Substitutions in a minibinder against a GIY-YIG nuclease family protein

The binder covered a largely basic surface of a GIY-YIG nuclease family protein from a Chromatiales bacterium. This surface comprised a helix rich in arginine and lysine, the loops on either side of it, and a more distant loop. The 77-residue binder met it with two helices and their connecting loop. All structures and outcomes came from computation rather than measurement, and real binding may differ.

Target sequence: MPVSQPLSSDPGTYALIMSCRKSSRLAVGKLGNMMLQPGFYIYVGSALGPGGIKARVSRHRRRNKKLHWHIDYLRRQTALIETWTMTGTINHEHAWAAALTKKYVTACNRFGASDCRCSSHLFYTAIRPSPDIIDALCCDIDSRLEVKIF

Starting binder sequence: QEREELEKRRRELEEIADEYYSEYHEFMEENYDEDYGEFKPPDSVKEERAAEKKELYNEIDKADLKIDEVEEKLEEL

Structure prediction before any mutation:
């Protein structure tokens, strides 16, 4: 589990960038089955509790754990290759998801959305994704907001 | 021996975390229609239930932080 620099313990919004090498059918808890394809997956979440981004993302980095969240099932079949973060106490998770829908394909309806009305927090692309659309969104909100890449 | 003590500590922490995860999942089943993400109880209790949800999230995160610390030590061995 190499980490080239430490994740912030501040609260914030994050995205997990995962690579997948093989096609397969994945059972995601009570959500049902999804088709996993070679390429890249983007999962959006927030970390507004104790330990902030570091706590939540570090758990997502662990592969050997009980399956509690939808993302836990996906993490067993993917490699986590990159994380996008933005610190702040305002939850931007839903705004990030809405922005990503404009550029990327929804990978699984209602993924990560048990307590919100978003159609999904999980996206797919065949080509390695860029935070460009998130950078643009953050600039529109406040030009001082910065997406950091881990 | 040090590895065995750390692995025992990890399992103990995971059990603590599992208890909070169980409480969280029961909370979600009682309070949300997860297919639509809609709050089920009357709006009059929404703020109170949001506070309960936040407290459960906080306890889960605290437990996961402690597990991360043990995992870091295990990787050093």
């Amino acid at each position: 589990m190499p980490v080239s620099q430490p994740l912030s313990s501040d609260p914030g919004t994050y995205a997990l960038i995962m690579s997948c090498r093989k096609s397969s059918r994945l059972a995601v808890g009570k959500l049902g089955n999804m088709m996993l394809q070679p390429g890249f997956y983007i999962y959006v979440g927030s970390a507004l509790g104790p330990g902030g981004i570091k706590a939540r993302v570090s758990r997502h980095r662990r592969r050997n754990k009980k399956l509690h969240w939808h993302i836990d099932y996906l993490r067993r079949q993917t490699a986590l290759i990159e994380t996008w973060t933005m610190t702040g106490t305002i939850n931007h998770e839903h705004a990030w998801a809405a922005a990503l829908t404009k550029k990327y394909v929804t990978a699984c309806n209602r993924f990560g959305a048990s307590d919100c009305r978003c159609s999904s927090h999980l996206f797919y692309t065949a080509i390695r994704p860029s935070p460009d659309i998130i950078d643009a969104l953050c600039c529109d909100i406040d030009s001082r907001l910065e997406v950091k890449i881990f | 021996q040090e590895r065995e003590e750390l692995e025992k500590r990890r399992r103990e922490l995971e059990e603590i975390a599992d208890e909070y995860y169980s409480e969280y999942h029961e909370f979600m089943e009682e309070n949300y229609d997860e297919d639509y993400g809609e709050f089920k109880p009357p709006d009059s209790v929404k703020e109170e239930r949001a506070a309960e949800k936040k407290e459960l999230y906080n306890e889960i995160d605290k437990a996961d932080l402690k597990i991360d610390e043990v995992e870091e030590k295990l990787e050093e061995l």

In the starting model, the binder's first helix lay against target Lys66, His68 and Trp69, and its loop reached target Arg110, Ser114 and Asp115. Its second helix ran past target Pro50, Arg56, Arg59 and Arg62. Substitutions refer to the binder, and each variant was compared with the parent sequence, the best design up to that point.

1. The variant p.Tyr21His + p.Asp64Glu + p.Asp68Leu was predicted to strengthen binding and became the parent sequence. In the first helix, His21 kept the tyrosine's hydrogen bonds to target Arg59 and Trp69 and added packing against Arg59. In the second, Glu64 preserved the salt bridges to target Arg59 and Arg62, while Leu68 exchanged a salt bridge to Arg62 for packing against target Lys54 and Ser58. Closer nonpolar contact may have helped, but no substitution could be credited individually.

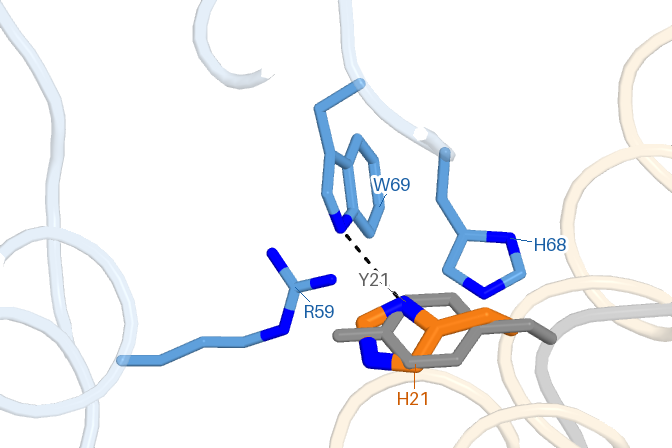
Close-up of p.Tyr21His, with the old side chain in gray, the new one in orange, and target Arg59, His68 and Trp69 in blue. In every panel, a dashed line is a polar contact in that particular model; a bond that most other predictions lack is treated as absent in the text.

2. With p.Phe39His in the loop, predicted binding was essentially unchanged, and the parent sequence was kept. Phe39 had rested against target Asp115 and shared a main-chain hydrogen bond with target Ser114, whereas histidine made no lasting contact. Binder Gly37 also lost its backbone hydrogen bond to target Arg110, suggesting that these loop contacts were dispensable.

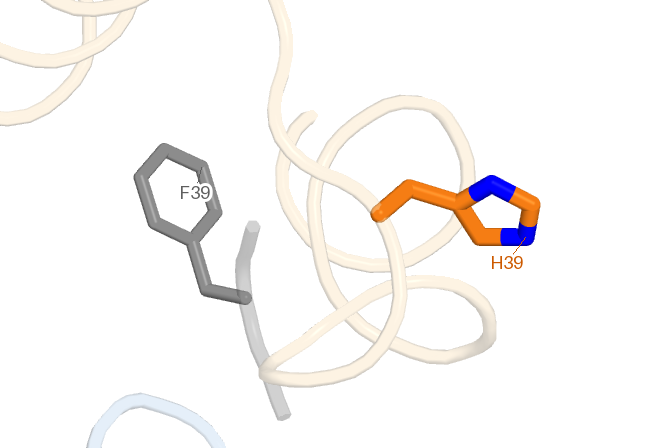
Close-up of p.Phe39His, with the old binder laid onto the new pose and no target residue near enough to draw.

3. The combination p.Phe39His + p.Lys53Leu + p.Ile67Leu was expected to reduce affinity and was discarded. In the second helix, Leu53 gave up the salt bridge to target Asp115, and Leu67 lost a faint contact with target Arg62. The binder shifted, with His39 now hydrogen-bonding to target Trp69 while binder His21 and Tyr24 lost interactions with it. Since p.Phe39His alone had been neutral, the missing lysine charge was a plausible, though untested, cause.

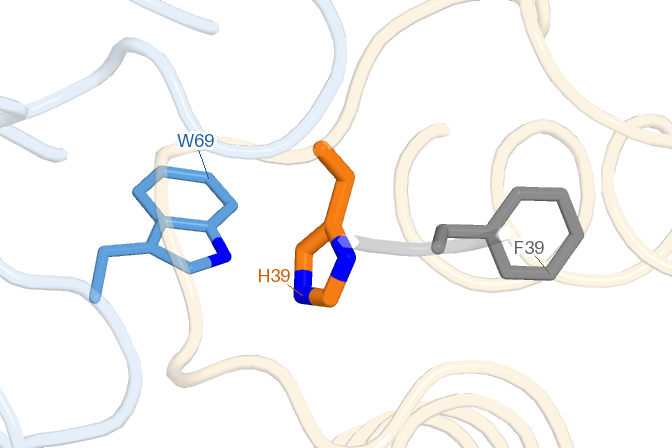
Close-up of p.Phe39His with target Trp69, the old binder laid onto the new pose.

4. Introducing p.His25Thr into the first helix left predicted binding about the same, and it was not adopted. His25 had hydrogen-bonded to the backbone of target His68 and lain against His68 and Trp69. The shorter threonine held neither residue, and binder His21 and Tyr24 also lost interactions with Trp69. The contacts did not explain why this cost so little.

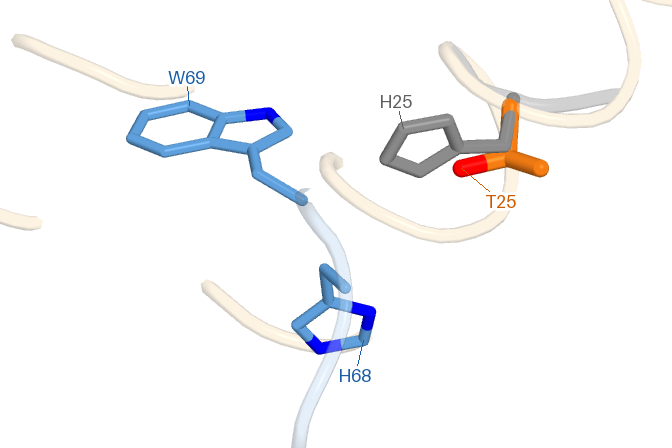
Close-up of p.His25Thr with target His68 and Trp69.

5. The single substitution p.Glu64Ala was predicted to weaken binding and was rejected. From the second helix, glutamate had formed salt bridges with target Arg59 and Arg62, whereas alanine only grazed target Ala55. Binder His21 also lost its hydrogen bond to Arg59. The carboxylate therefore appeared both to offset the arginines' charge and to position Arg59 for the other helix.

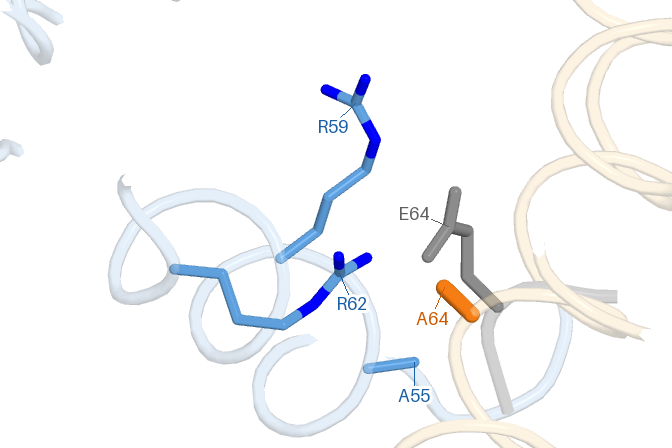
Close-up of p.Glu64Ala with target Ala55, Arg59 and Arg62.

6. Predicted binding was unchanged by p.Asp61Tyr in the second helix, so aspartate stayed. It had contacted target Gly49 and Pro50 and formed a salt bridge with target Arg56. Tyrosine lay against Pro50 and Arg56 and hydrogen-bonded to the latter, which may have compensated for the lost charge pair.

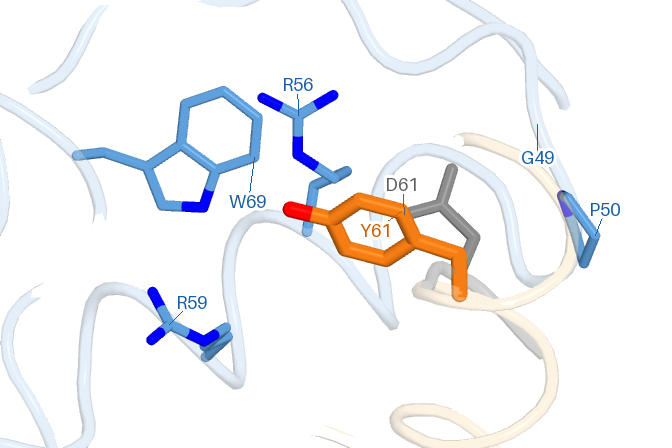
Close-up of p.Asp61Tyr with target Gly49, Pro50, Arg56, Arg59 and Trp69.

7. The calculation strongly disfavored p.Asp18Met + p.Tyr24Phe + p.Leu65Phe, which was dropped. In the parent's first helix, Asp18 had formed a salt bridge with target Lys66 and a hydrogen bond with target His68, and Tyr24 had touched target Trp69. In the second, Leu65 had fitted against target Gly51 and Ala55. The variant could not be placed reliably on the target, so its contacts were unknown. Loss of the aspartate's polar bonds or crowding by Phe65 could have been responsible.

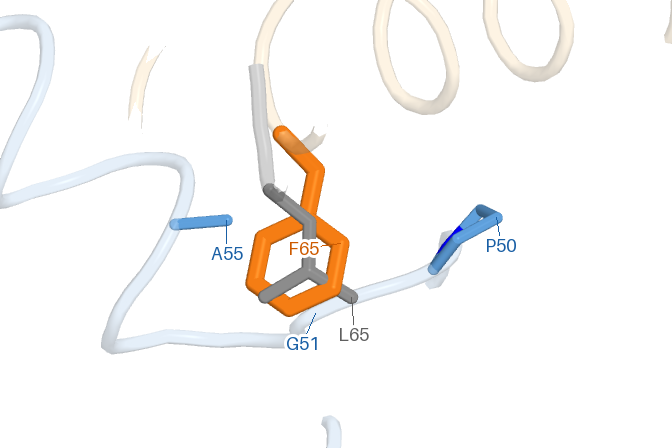
Close-up of p.Leu65Phe with target Pro50, Gly51 and Ala55.

8. For p.Ser22Asp + p.His25Lys + p.Glu38Pro, predicted binding was reduced, and the parent sequence stood. In the first helix, Asp22 replaced a marginal contact with target His68 by a salt bridge to target Lys66, but Lys25 lost the histidine's hold on target His68 and Trp69. In the loop, Pro38 gave up contact with target Cys116 and a salt bridge to target Arg117, and neighboring binder residues also lost contacts. Proline may have distorted the loop, although lysine on a basic surface was also suspect.

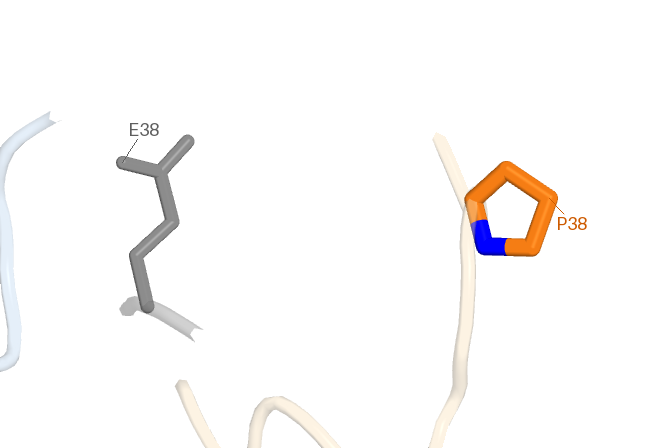
Close-up of p.Glu38Pro, with the old binder laid onto the new pose and no target residue in range.

9. The variant p.Phe39Gln + p.Glu64Ala + p.Glu72Asp was expected to hurt severely and was not retained. It yielded no dependable binding arrangement. The substitutions removed the loop ring beside target Asp115, deleted the charge facing target Arg59 and Arg62, and shortened the second-helix glutamate paired with target Lys54. Because p.Glu64Ala alone had done less damage, the other changes probably compounded its effect.

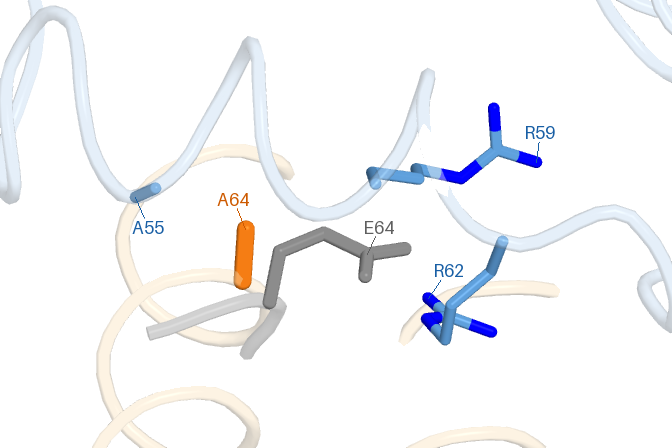
Close-up of p.Glu64Ala with target Ala55, Arg59 and Arg62.

10. In the first helix, p.Glu14Met was expected to enhance affinity, and it was carried forward. Glu14 had made no persistent contact, and methionine only brushed target Arg62 and Asn64. Binder Leu68 moved from target Ser58 to Ala55, while binder Arg10 approached the like-charged target Arg62. Methionine's flexible nonpolar chain may have suited the edge of the site, but such light contacts explained the gain poorly.

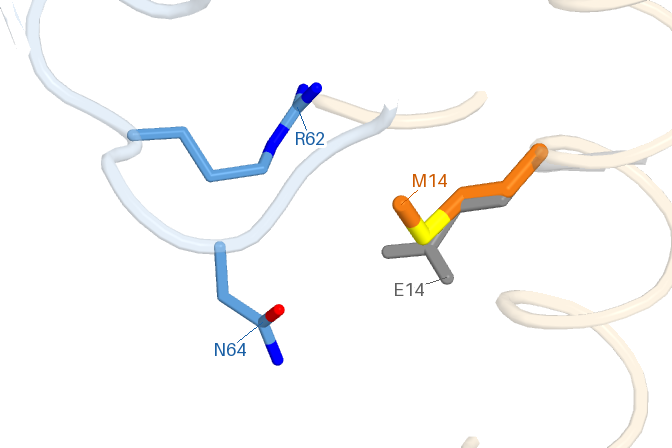
Close-up of p.Glu14Met with target Arg62 and Asn64.

11. The second-helix substitution p.Ile67Glu was disfavored by the calculation and set aside. Glutamate turned a glancing contact with target Arg62 into a salt bridge, but binder His21 lost its hydrogen bond and packing with target Arg59. Arg62 already had binder Glu64 and Glu71 as partners, so another acid may have added little while disturbing the neighboring arginine.

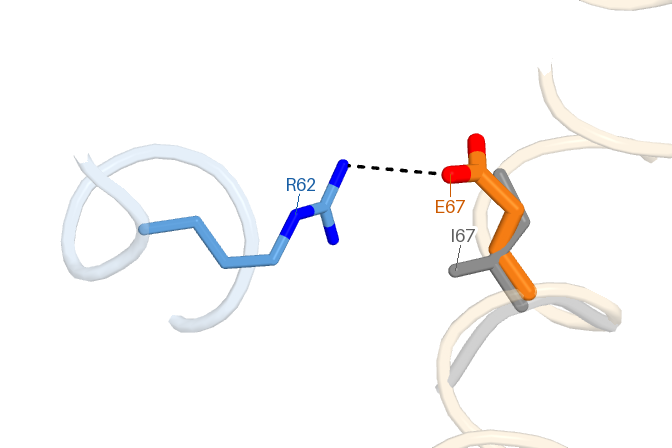
Close-up of p.Ile67Glu with target Arg62.

12. No appreciable change in binding was predicted for p.Asn58Asp, and the parent sequence remained. Both side chains rested against target Pro50 from the second helix. They are similar in size, and proline offers no charge for aspartate to pair with, which probably accounted for the result.

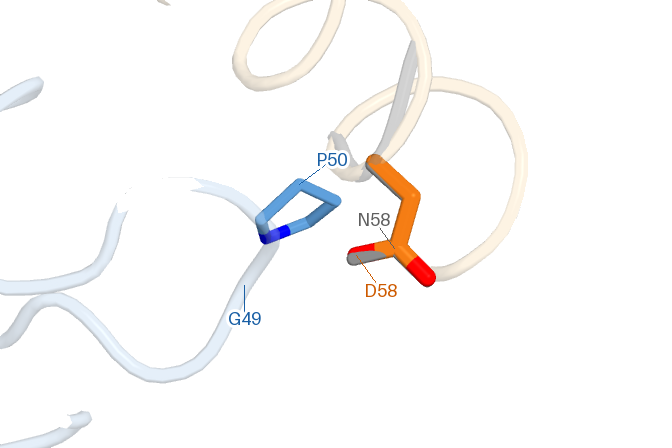
Close-up of p.Asn58Asp with target Gly49 and Pro50.

13. With p.Leu65Met, also in the second helix, predicted binding stayed level, and leucine was retained. Methionine kept the contact with target Gly51 but not that with target Ala55. This shallow patch seemed to accept either aliphatic side chain.

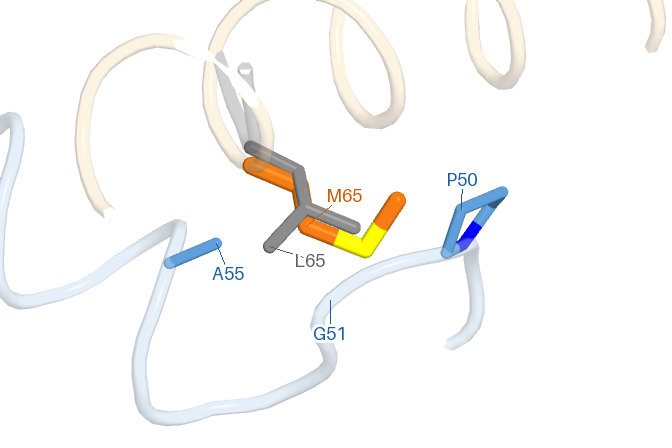
Close-up of p.Leu65Met with target Pro50, Gly51 and Ala55.

14. Together, p.Gly37Ala + p.Phe39Tyr + p.Glu71Leu were predicted to weaken binding and were not kept. In the loop, Ala37 lost the backbone hydrogen bond to target Arg110, and Tyr39 disengaged from target Ser114 and Asp115. In the second helix, Leu71 left only a slight contact with target Arg62 in place of a salt bridge. The same loop contacts had been lost harmlessly in variant 2, which pointed tentatively to the missing charge or to reduced loop flexibility.

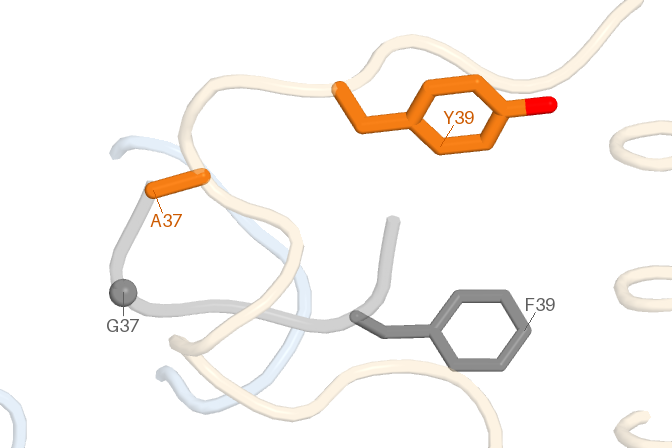
Close-up of p.Phe39Tyr and p.Gly37Ala, with the old binder laid onto the new pose and no target residue close enough to show.

15. Predicted binding was improved by p.Asn58Tyr, which entered the parent sequence. Like asparagine, tyrosine lay against target Pro50, but an aromatic ring offers proline a broader face, which could explain why it helped where aspartate had not. Binder Met28 and Tyr32 also gained contact with target Asp115. The backbone hydrogen bond from binder Gly37 to target Arg110 gave way to one from binder Asp35, and binder Lys62 left Pro50.

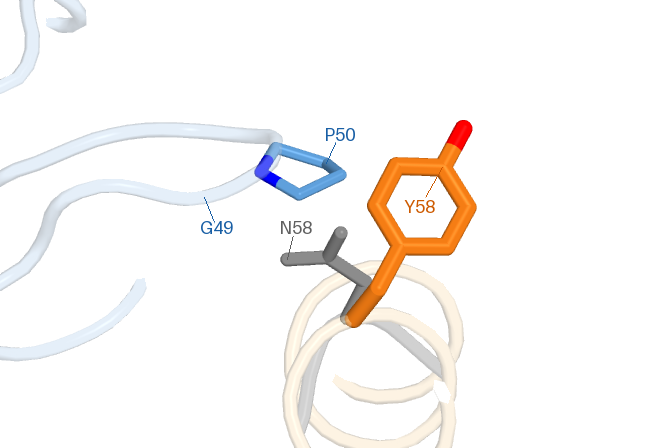
Close-up of p.Asn58Tyr with target Gly49 and Pro50.

16. The variant p.Asp33Glu + p.Glu34Asn + p.Glu72Asn was expected to hurt and was abandoned. In the loop, Glu33 lost a faint contact with target Ser114, Asn34 lost the backbone hydrogen bond to target Arg110, and binder Glu38 no longer paired with target Arg117. In the second helix, Asn72 merely skimmed target Lys54, the glutamate's salt-bridge partner. Reduced negative charge against a basic surface was a reasonable, if unproven, explanation.

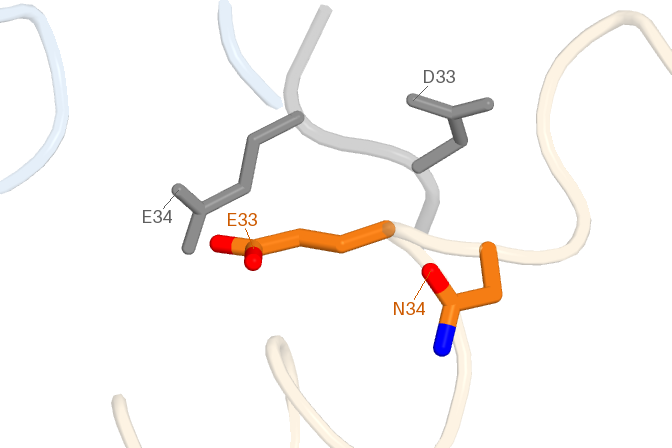
Close-up of p.Glu34Asn and p.Asp33Glu, with the old binder laid onto the new pose and no target residue within drawing distance.

17. The calculation was indifferent to p.Glu29Asp + p.Glu34Asp + p.Ile60Val, and the parent sequence was kept. Asp29 in the first helix maintained the salt bridge to target Lys30. Asp34 lost the loop's backbone hydrogen bond to target Arg110, and Val60 in the second helix lost a marginal contact with target Trp69. With all charges preserved, this result suggested that the bond lost at position 34 did not by itself explain variant 16.

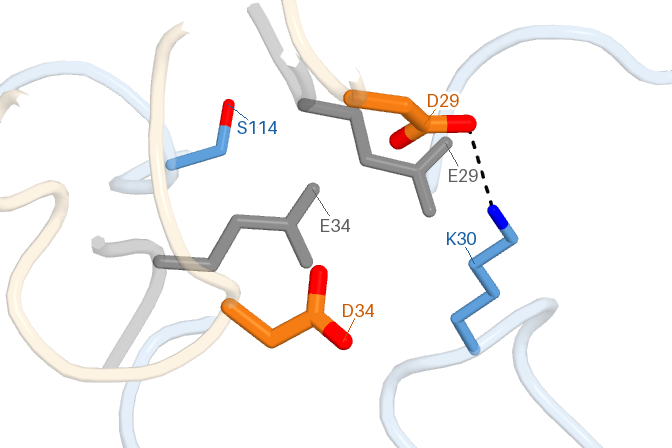
Close-up of p.Glu34Asp and p.Glu29Asp with target Lys30 and Ser114.

18. For p.Ile16Val in the first helix, predicted binding was unchanged, and the substitution was not taken up. Neither residue engaged the target consistently, so removing a methylene group there presumably left the interface alone.

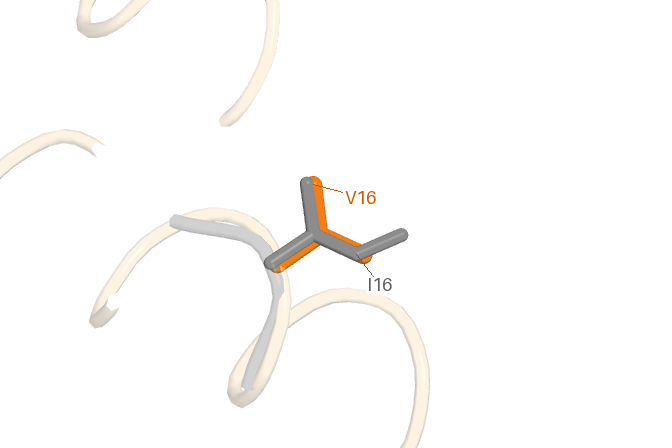
Close-up of p.Ile16Val, with no target residue near enough to draw.

19. The combination p.Arg10Tyr + p.Tyr57Glu + p.Glu64Asp was expected to reduce affinity and was declined. In the first helix, Tyr10 lightly touched target Arg62, where arginine had made no stable contact. In the second, Glu57 forfeited the tyrosine's packing and hydrogen bond with target Arg56 and sat near the like-charged target Asp115, from which binder Met28 and Tyr32 withdrew. Asp64 still paired with target Arg59 but no longer with Arg62. Both repulsion and shorter reach may have contributed.

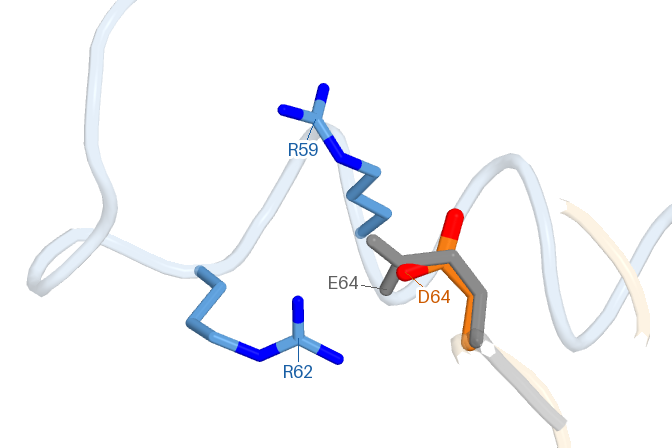
Close-up of p.Glu64Asp with target Arg59 and Arg62.

The best design overall was variant 15, carrying p.Glu14Met + p.Tyr21His + p.Asn58Tyr + p.Asp64Glu + p.Asp68Leu. It was predicted to bind far better than the starting design, and its interface was modelled with confidence.

Final binder sequence: QEREELEKRRRELMEIADEYHSEYHEFMEENYDEDYGEFKPPDSVKEERAAEKKELYYEIDKAELKILEVEEKLEEL

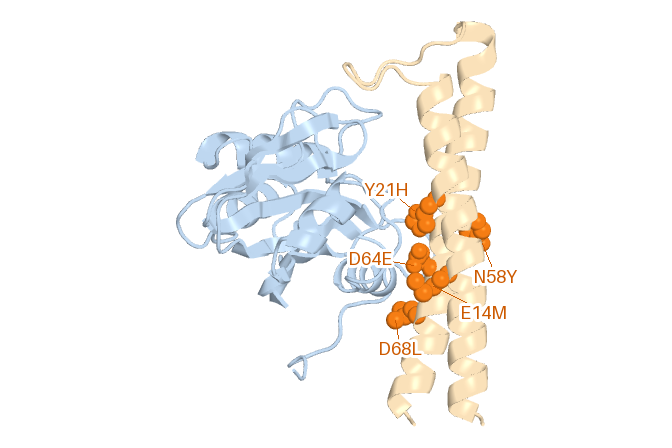
The whole final complex, with the target in pale blue, the binder in pale orange, and side chains that differ from the start as orange spheres.

The predictions favored a binder that combined acidic residues facing the target's basic side chains with rings and nonpolar groups covering its exposed loops and helix. The clearest requirement was an acid at binder position 64, where glutamate engaged target Arg59 and Arg62. Single substitutions also supported tyrosine at 58, against target Pro50, and methionine at 14, on the rim. His21, between target Arg59 and Trp69, and Leu68, against target Lys54 and Ala55, were favored only as part of a group. Binder Asp18, Glu38, Lys53, Tyr57, Glu71 and Glu72 made polar contacts that seemed worth preserving, although each was changed only in combination. Binder positions 16, 25, 39, 61 and 65 each tolerated a replacement.

The calculations argued against removing the charge at 64 and against adding another acid at 67. Less directly, they disfavored an acid at 57 near target Asp115, proline at 38 in the loop, and combinations that stripped away existing salt bridges.